# Designing a minibinder for a HEPN domain-containing protein

The target is a HEPN domain-containing protein from Verrucomicrobiota.

Target sequence: MTDIELTRALERGEIASQNFHHASHLHVAWVYLSESSSVKQAADKMRNTLRAFASAAGKLEKYHETITLFWVHLLSAARARAGRRSLEEIVHANPRLLEKNFPLTYYSRERLFSETARTSWVEPDLKPLSIDAITFCSSSSPGDTSDRALSR

Starting binder sequence: SPPSEEELKELKRAFRELLKRARKNGGPSKGEREILLRLLLYFYQFGDADDEFADELQDLFYEFFYFDI

Computed backbone of the complex, before any changes:
Amino acid sequence: MTDIELTRALERGEIASQNFHHASHLHVAWVYLSESSSVKQAADKMRNTLRAFASAAGKLEKYHETITLFWVHLLSAARARAGRRSLEEIVHANPRLLEKNFPLTYYSRERLFSETARTSWVEPDLKPLSIDAITFCSSSSPGDTSDRALSR
Amino acid sequence: SPPSEEELKELKRAFRELLKRARKNGGPSKGEREILLRLLLYFYQFGDADDEFADELQDLFYEFFYFDI
């Protein structure tokens, strides 16, 4: 199933919650970012889709606004610097993105677990939302002389 | 003001009893969710620095308070 097929099936209510995981969440956010004219538009789509999904599963009270939007904003920043890299390549270089607790790099538990954070967007309190914690292969200059020495 | 050691000990005991009941019943009621979340946040603010308890509280958040997708 492609990411686009997954996203459309999710919107149609055709995905059971036991078949939708954190990696699926990242892929749907990536699709919305690629289809949207702005991060806000992608965030609105993600909110609407995940709220509907949670509601259909009888778990709307577990929908989390700040975590949902965190991933949209983080992936938007990653996408802007990805060049031609796919989400799969970014995740391969940054396996911590598959950890659902990764937002705790940026948020204290006190802030992230609050009811305010669940119902609305709150800003990170430990460090600014940035991709500095994310590794992109070749983020350093490729002109290192040791690289040339090894190429012989 | 921060709780006394005795108050904290009593709150942890009450928390664990409520949690045990919620798990037995297949999840917390709406009222139990509110109490559990308030206590969870209270323990992060005023609780001891026991890493094991802090990890337990984190696991509970993802179990009861987050749609695990």

All structures and outcomes here are computed by a model, so they are plausible but not confirmed by measurement.

## Y44F and F67Q

How do Y44F, in the binder's second helix, and F67Q, in its C-terminal tail, affect the starting design, our initial reference?

Result: Predicted affinity falls sharply. Phe44 lies against target Arg109 and Phe113, as the tyrosine does. Gln67 keeps its contact and backbone hydrogen bond with target Lys62, but gives up the ring's contacts with Ser17, Phe53, Ala54, Ala57 and Lys59. Putting a polar amide on this partly hydrophobic patch is the likelier cause.

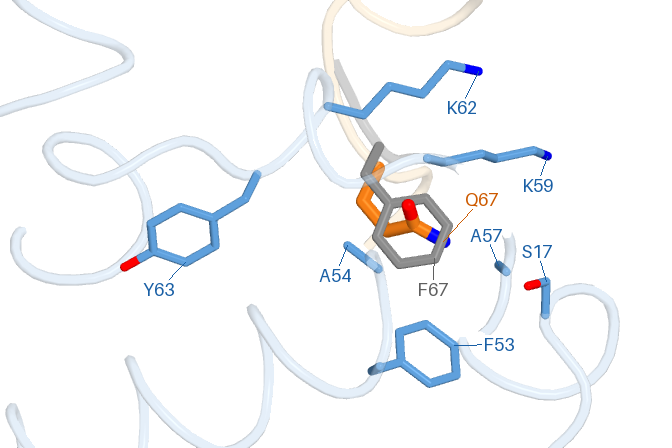
F67Q near target Phe53, Ala54, Lys59 and Lys62, with the old side chain gray, the new one orange and target residues blue. The close-ups each come from a single predicted structure, whose polar contacts are dashed; only those that persist from model to model count as bonds in the text.

## F61L and Y62Q

What happens when F61L and Y62Q replace neighboring rings in the third helix?

Result: The pair is expected to hurt badly. In the reference, both rings rest on target Phe113, with binder Phe61 also reaching target His64, and binder Tyr62 reaching target Lys100 and Asn101. The variant has no reliable binding pose, perhaps because leucine and glutamine cannot replace those broad aromatic surfaces.

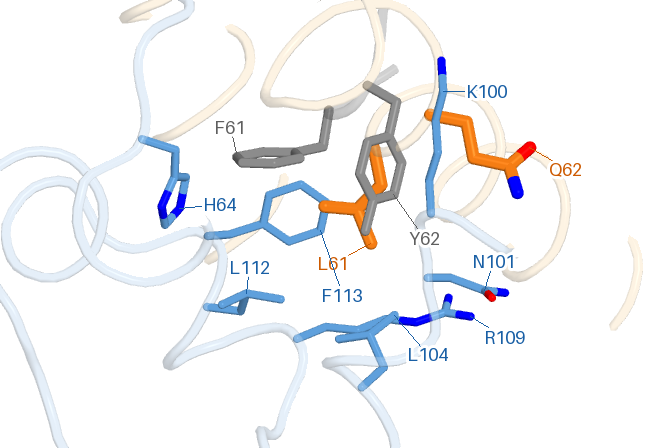
F61L and Y62Q near target His64, Lys100, Asn101 and Phe113.

## F61L and E63D

How does F61L fare alongside E63D, also in the third helix?

Result: The modelled interaction gets much weaker, and the binder's placement is uncertain. Binder Glu63 hydrogen-bonds to target Lys62 through backbone atoms, which aspartate could in principle also do. Suspicion falls on losing the Phe61 ring, although aspartate is also a poorer helix former than glutamate.

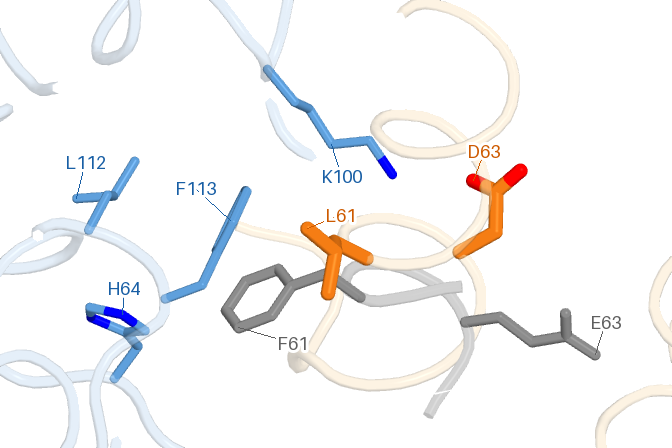
F61L and E63D near target His64, Lys100 and Phe113.

## Q58M and F64I

What follows from Q58M in the third helix and F64I in the tail?

Result: These substitutions are expected to reduce affinity greatly, and no trustworthy pose emerges. Binder Gln58 sits against target Leu104 and Phe113 and hydrogen-bonds to Arg109, a bond methionine is poorly suited to make. Binder Phe64 only grazes target Lys62, but may help shape the tail, so either change could be responsible.

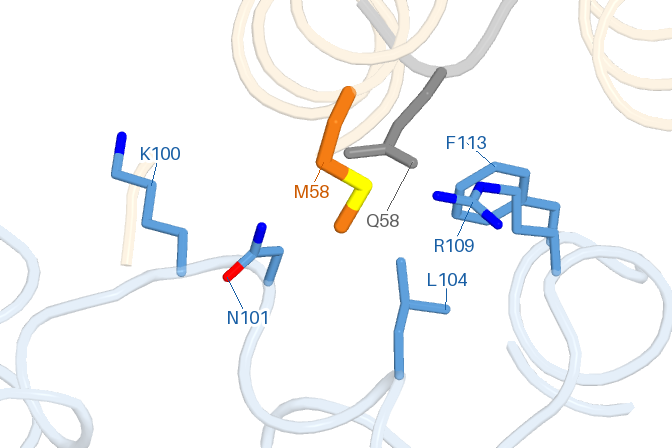
Q58M near target Leu104, Arg109 and Phe113.

## L37D and Q45R

What do two new charges in the second helix, L37D and Q45R, do?

Result: Predicted affinity falls. Binder Leu37 brushes target Phe113 and Glu115, whereas Asp37 brushes only Phe113. Arg45 makes fuller contact with target Glu110 than glutamine does. Elsewhere, binder Phe65 gains a backbone hydrogen bond to target Arg118, but binder Arg33 comes near that same positive residue. Like-charge repulsion or aspartate's low helix propensity may outweigh the gains.

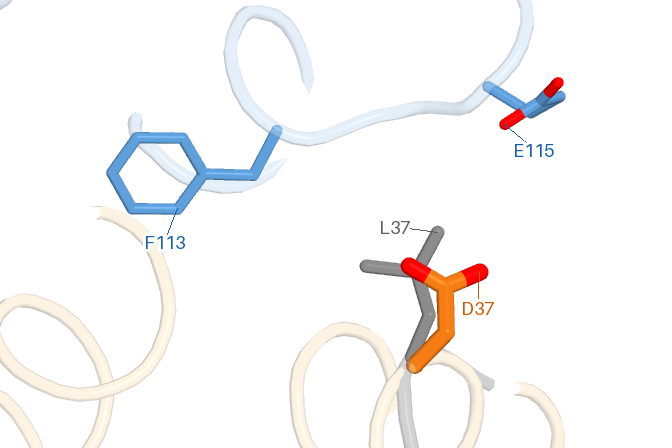
L37D near target Phe113 and Glu115.

## Y62F and F67L

How does the binder respond to Y62F in the third helix and F67L in the tail?

Result: The modelled interaction gets stronger, and this variant becomes the reference. Phe62 retains the contacts with target Lys100, Asn101 and Phe113, suggesting that the ring matters more than the hydroxyl. Leu67 no longer reaches target Ser17, Phe53 or Ala57, but holds Ala54, Lys59 and the backbone bond to Lys62. Unlike glutamine, it keeps this position hydrophobic. The contacts do not explain the gain itself, and neither substitution can be credited alone.

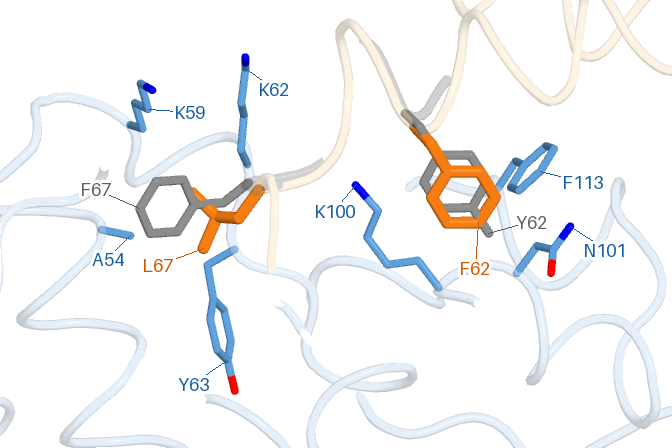
Y62F and F67L near target Ala54, Lys59, Lys62, Lys100 and Phe113.

## Y66H and D68S

What is the effect of Y66H and D68S, both in the tail?

Result: They are predicted to be very harmful, leaving the pose unresolved. In the reference, binder Tyr66 lies against target His64 and Ile67, while binder Asp68 forms a salt bridge with target Lys100. Histidine is smaller and more polar than tyrosine, and serine has no charge, so both attachments may suffer.

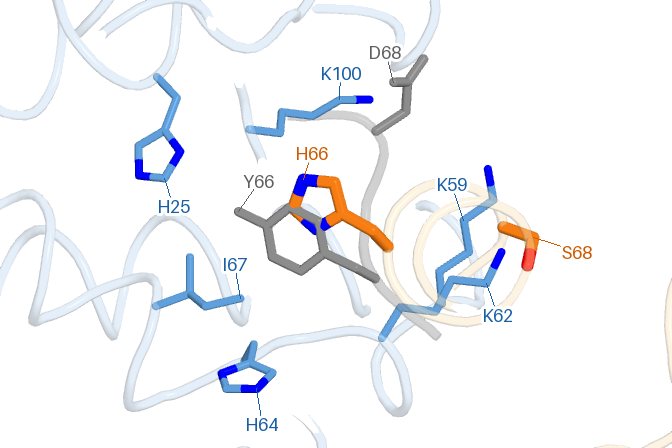
Y66H and D68S near target His64, Ile67 and Lys100, with the variant superimposed on the reference pose.

## Q45K and I69Q

What comes of Q45K in the second helix and I69Q at the C-terminus?

Result: Predicted affinity is essentially unchanged, and the reference stays. Lys45, like glutamine, only skims target Glu110. Gln69 trades isoleucine's contacts with target Phe20, His25 and Leu50 for contact with Gln18 and a backbone hydrogen bond to Phe20. Binder Tyr66 gains a hydrogen bond to target His25, while binder Asp68 loses its salt bridge. The tail's gains and losses appear to cancel.

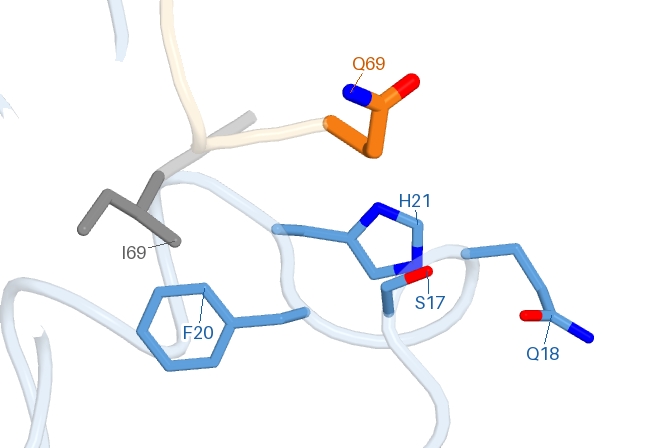
I69Q near target Gln18 and Phe20, with the old binder superimposed on the new pose.

## L37H and L67K

How do L37H in the second helix and L67K in the tail compare with the leucines?

Result: A steep fall in affinity is predicted, with no dependable pose. Binder Leu37 has only marginal contact with target Phe113, but Leu67 nestles against target Ala54, Lys59 and Lys62. A lysine there would bring positive charge close to two target lysines, making L67K the more plausible cause.

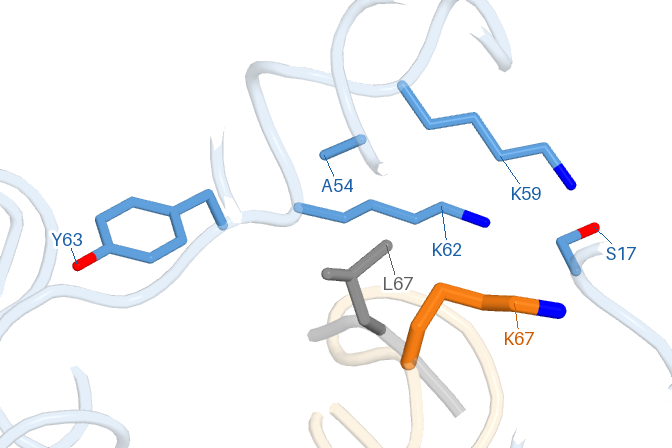
L67K near target Ala54, Lys59 and Lys62.

## F62Q and D68E

What changes with F62Q in the third helix and D68E in the tail?

Result: This variant is expected to hurt severely, and the model cannot place it with confidence. Glutamate keeps the charge that binder Asp68 offers target Lys100, though on a longer arm. Gln62 removes the ring from target Lys100, Asn101 and Phe113. The earlier Gln62 variant also loses its pose, which points toward a need for that ring.

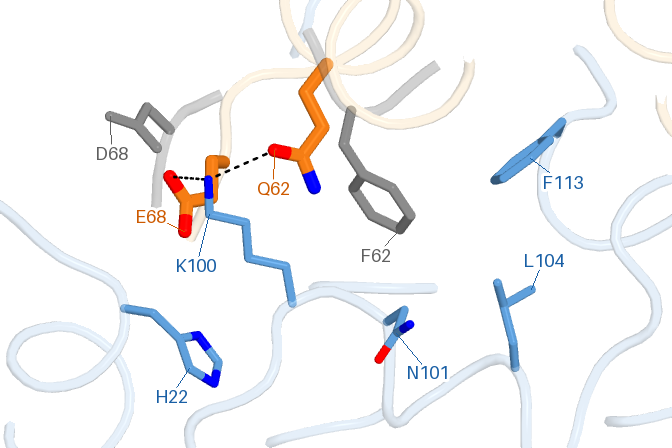
F62Q and D68E near target Lys100, Asn101 and Phe113.

## L67P and I69M

How does the tail respond to L67P and I69M?

Result: The modelled interaction becomes far weaker, and the pose is in doubt. Methionine could plausibly cover target Phe20, His25 and Leu50 as isoleucine does. Proline, however, restricts the backbone and lacks an amide hydrogen, so it may disrupt both binder Leu67's packing and its backbone pairing with target Lys62.

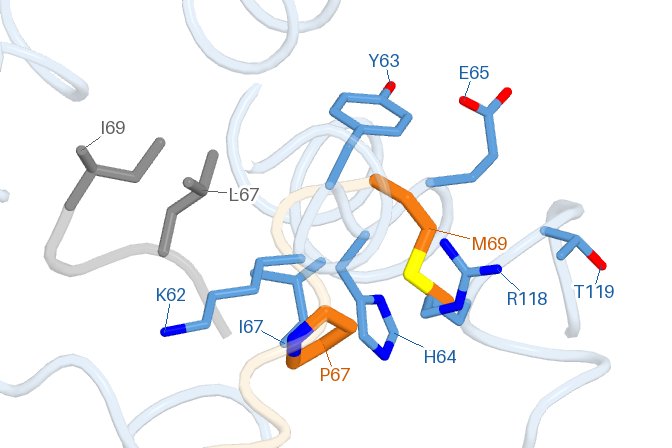
L67P and I69M with target Lys62, His64 and Ile67, the variant superimposed on the reference pose.

## L37I and Y44E

What do L37I and Y44E do in the second helix?

Result: Predicted affinity drops a long way. Ile37 loses leucine's faint contact with target Phe113. In the current reference, binder Tyr44 covers target Arg109 and Phe113 and hydrogen-bonds to the arginine, whereas Glu44 hardly reaches Arg109 and Glu110. Binder Arg33 also lets go of target Glu61. An acid seems a poor replacement for the ring, perhaps because target Glu110 offsets the arginine's attraction.

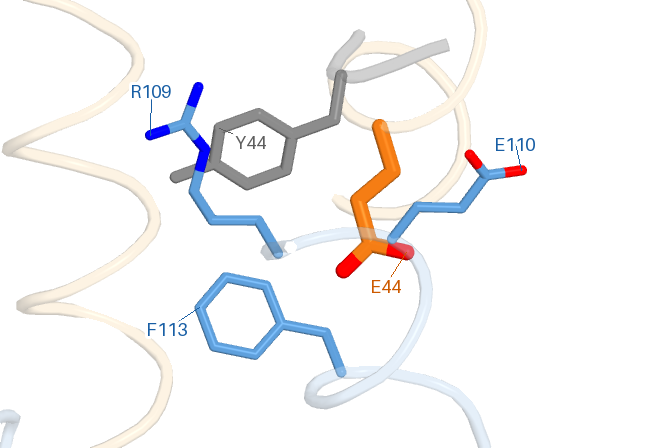
Y44E near target Arg109, Glu110 and Phe113.

## Y44G and Y66W

What is the net effect of Y44G in the second helix and Y66W in the tail?

Result: The combination is expected to reduce affinity. Trp66 keeps target His64 and Ile67 and adds His25, but Gly44 leaves target Phe113 and makes only glancing contact with Arg109 and Glu110. Binder Gln58 loses its hydrogen bond to target Arg109, and binder Phe62 shifts from target Phe113 toward Leu104. Removing the ring at 44 probably loosens this cluster and may mask any benefit from tryptophan.

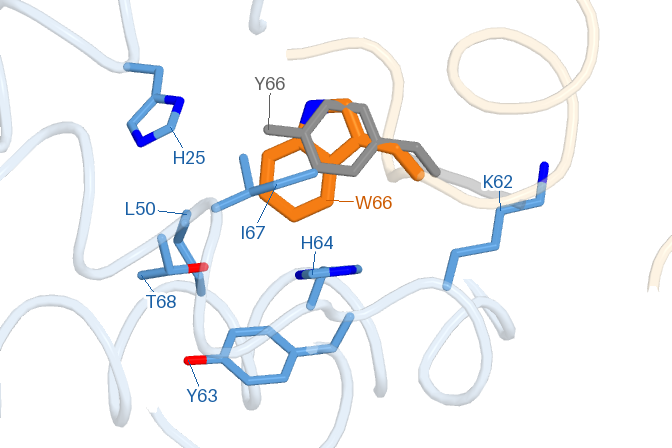
Y66W near target His25, His64 and Ile67.

## L41Q and Y44F

How do L41Q and Y44F, a turn apart in the second helix, affect the design?

Result: Predicted affinity rises, making this variant the new reference. Where leucine leans on target Phe113, Gln41 hydrogen-bonds to its backbone. Phe44 gives up the hydrogen bond to target Arg109 but lies against Arg109, Glu110 and Phe113. Binder Arg33 leaves the like-charged target Arg118, though it approaches Lys62. The new hydrogen bond and retained ring plausibly suit this site, but their contributions cannot be separated. The outcome also supports F67Q as the problem in the first variant.

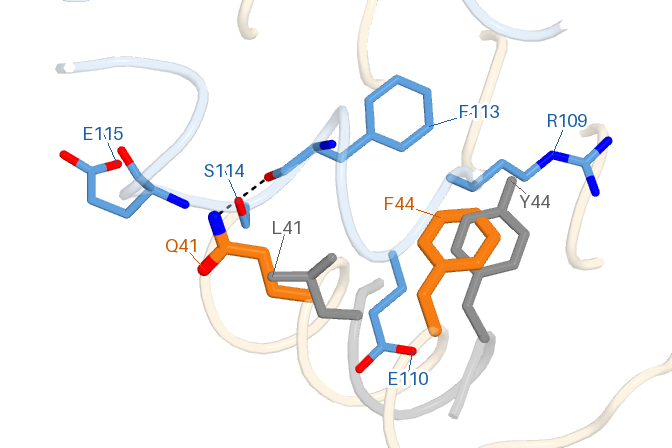
L41Q and Y44F near target Arg109, Glu110 and Phe113.

## A22E and L37K

What happens with A22E in the first helix and L37K in the second?

Result: The pair is predicted to be harmful. Neither alanine nor glutamate at 22 makes lasting contact with the target. Lys37 turns leucine's light contact with target Glu115 into a salt bridge, but also sits near target Arg118. Repulsion may offset that bridge, or A22E may affect the binder's own fold.

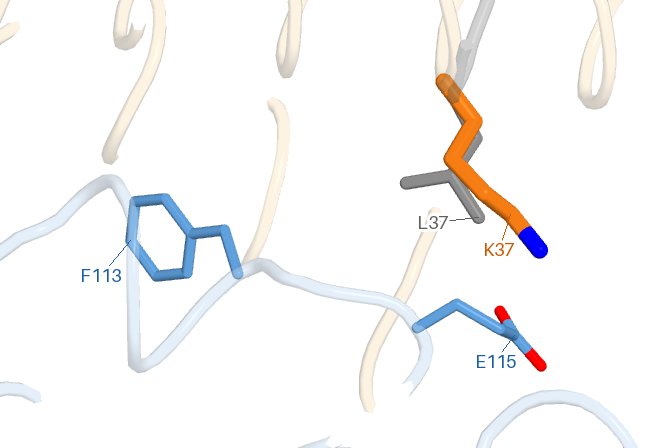
L37K near target Phe113 and Glu115.

## F64L and F65M

How do F64L and F65M, at the start of the tail, alter the design?

Result: They are expected to hurt considerably. Both phenylalanines only graze target Lys62, and their replacements remain peripheral, with Met65 also brushing target Glu61. However, binder Phe61 loses contact with target His64. Direct contacts explain little of so large an effect, and the rings may instead support the binder's shape.

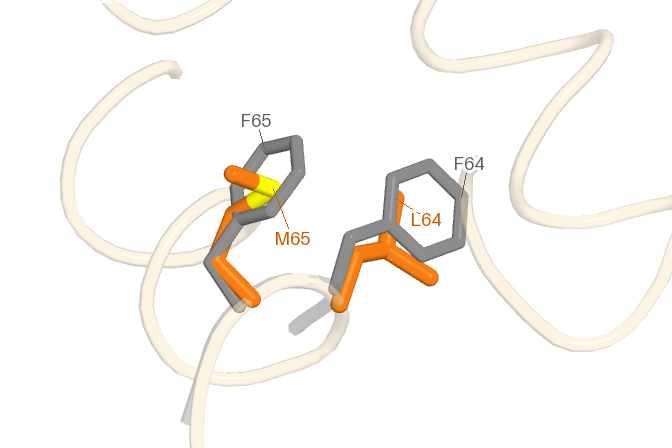
F64L and F65M, with no target residue near enough to be drawn.

## Q45K and I69Q on the current reference

How do Q45K and I69Q behave now that the binder carries Gln41 and Phe44?

Result: They are predicted to be harmless but no real help, so the reference stays. Lys45 now rests against target Glu110. Gln69 again exchanges hydrophobic packing for contact with target Gln18 and a backbone bond to Phe20. Binder Asp68 swaps its salt bridge with target Lys100 for a hydrogen bond to His22. The tail's end seems to have comparably favorable arrangements.

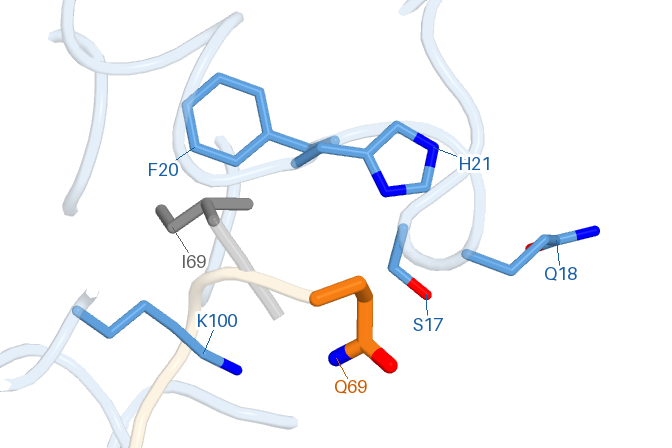
I69Q near target Gln18 and Phe20, with the old binder superimposed on the new pose.

## What this target wants from a binder

The best design carries L41Q, Y44F, Y62F and F67L. Its interface is modelled with confidence, and its predicted affinity exceeds that of the start.

Final binder sequence: SPPSEEELKELKRAFRELLKRARKNGGPSKGEREILLRLLQYFFQFGDADDEFADELQDLFFEFFYLDI

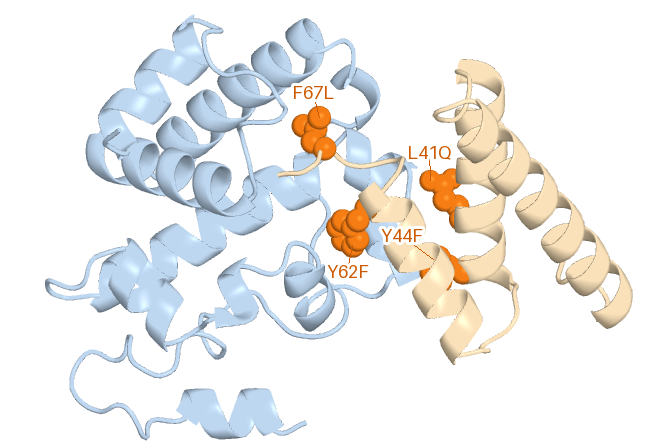
The final complex, with the target pale blue, the binder pale orange and side chains that differ from the start as orange spheres.

The predictions favor surrounding target Phe113 with binder Leu40 and aromatic rings at 44, 61 and 62, with no need for hydroxyls at 44 or 62. Polar binder residues complete this patch: Gln41 bonds to the backbone of target Phe113, while Gln58 and Asp55 engage target Arg109.

In the tail, they favor an aromatic residue at 66 against target His64 and Ile67, a hydrophobic one such as leucine at 67 against target Ala54, Lys59 and Lys62, and the rings at 64 and 65 left in place. Binder Asp68 pairs with target Lys100, although that bridge appears replaceable. Positions 45 and 69 tolerate lysine and glutamine, respectively.

The predictions argue against removing the central rings, placing glutamine, lysine or proline at 67, or adding charge at 37. Because every variant carries two substitutions, these preferences for single positions remain inferences.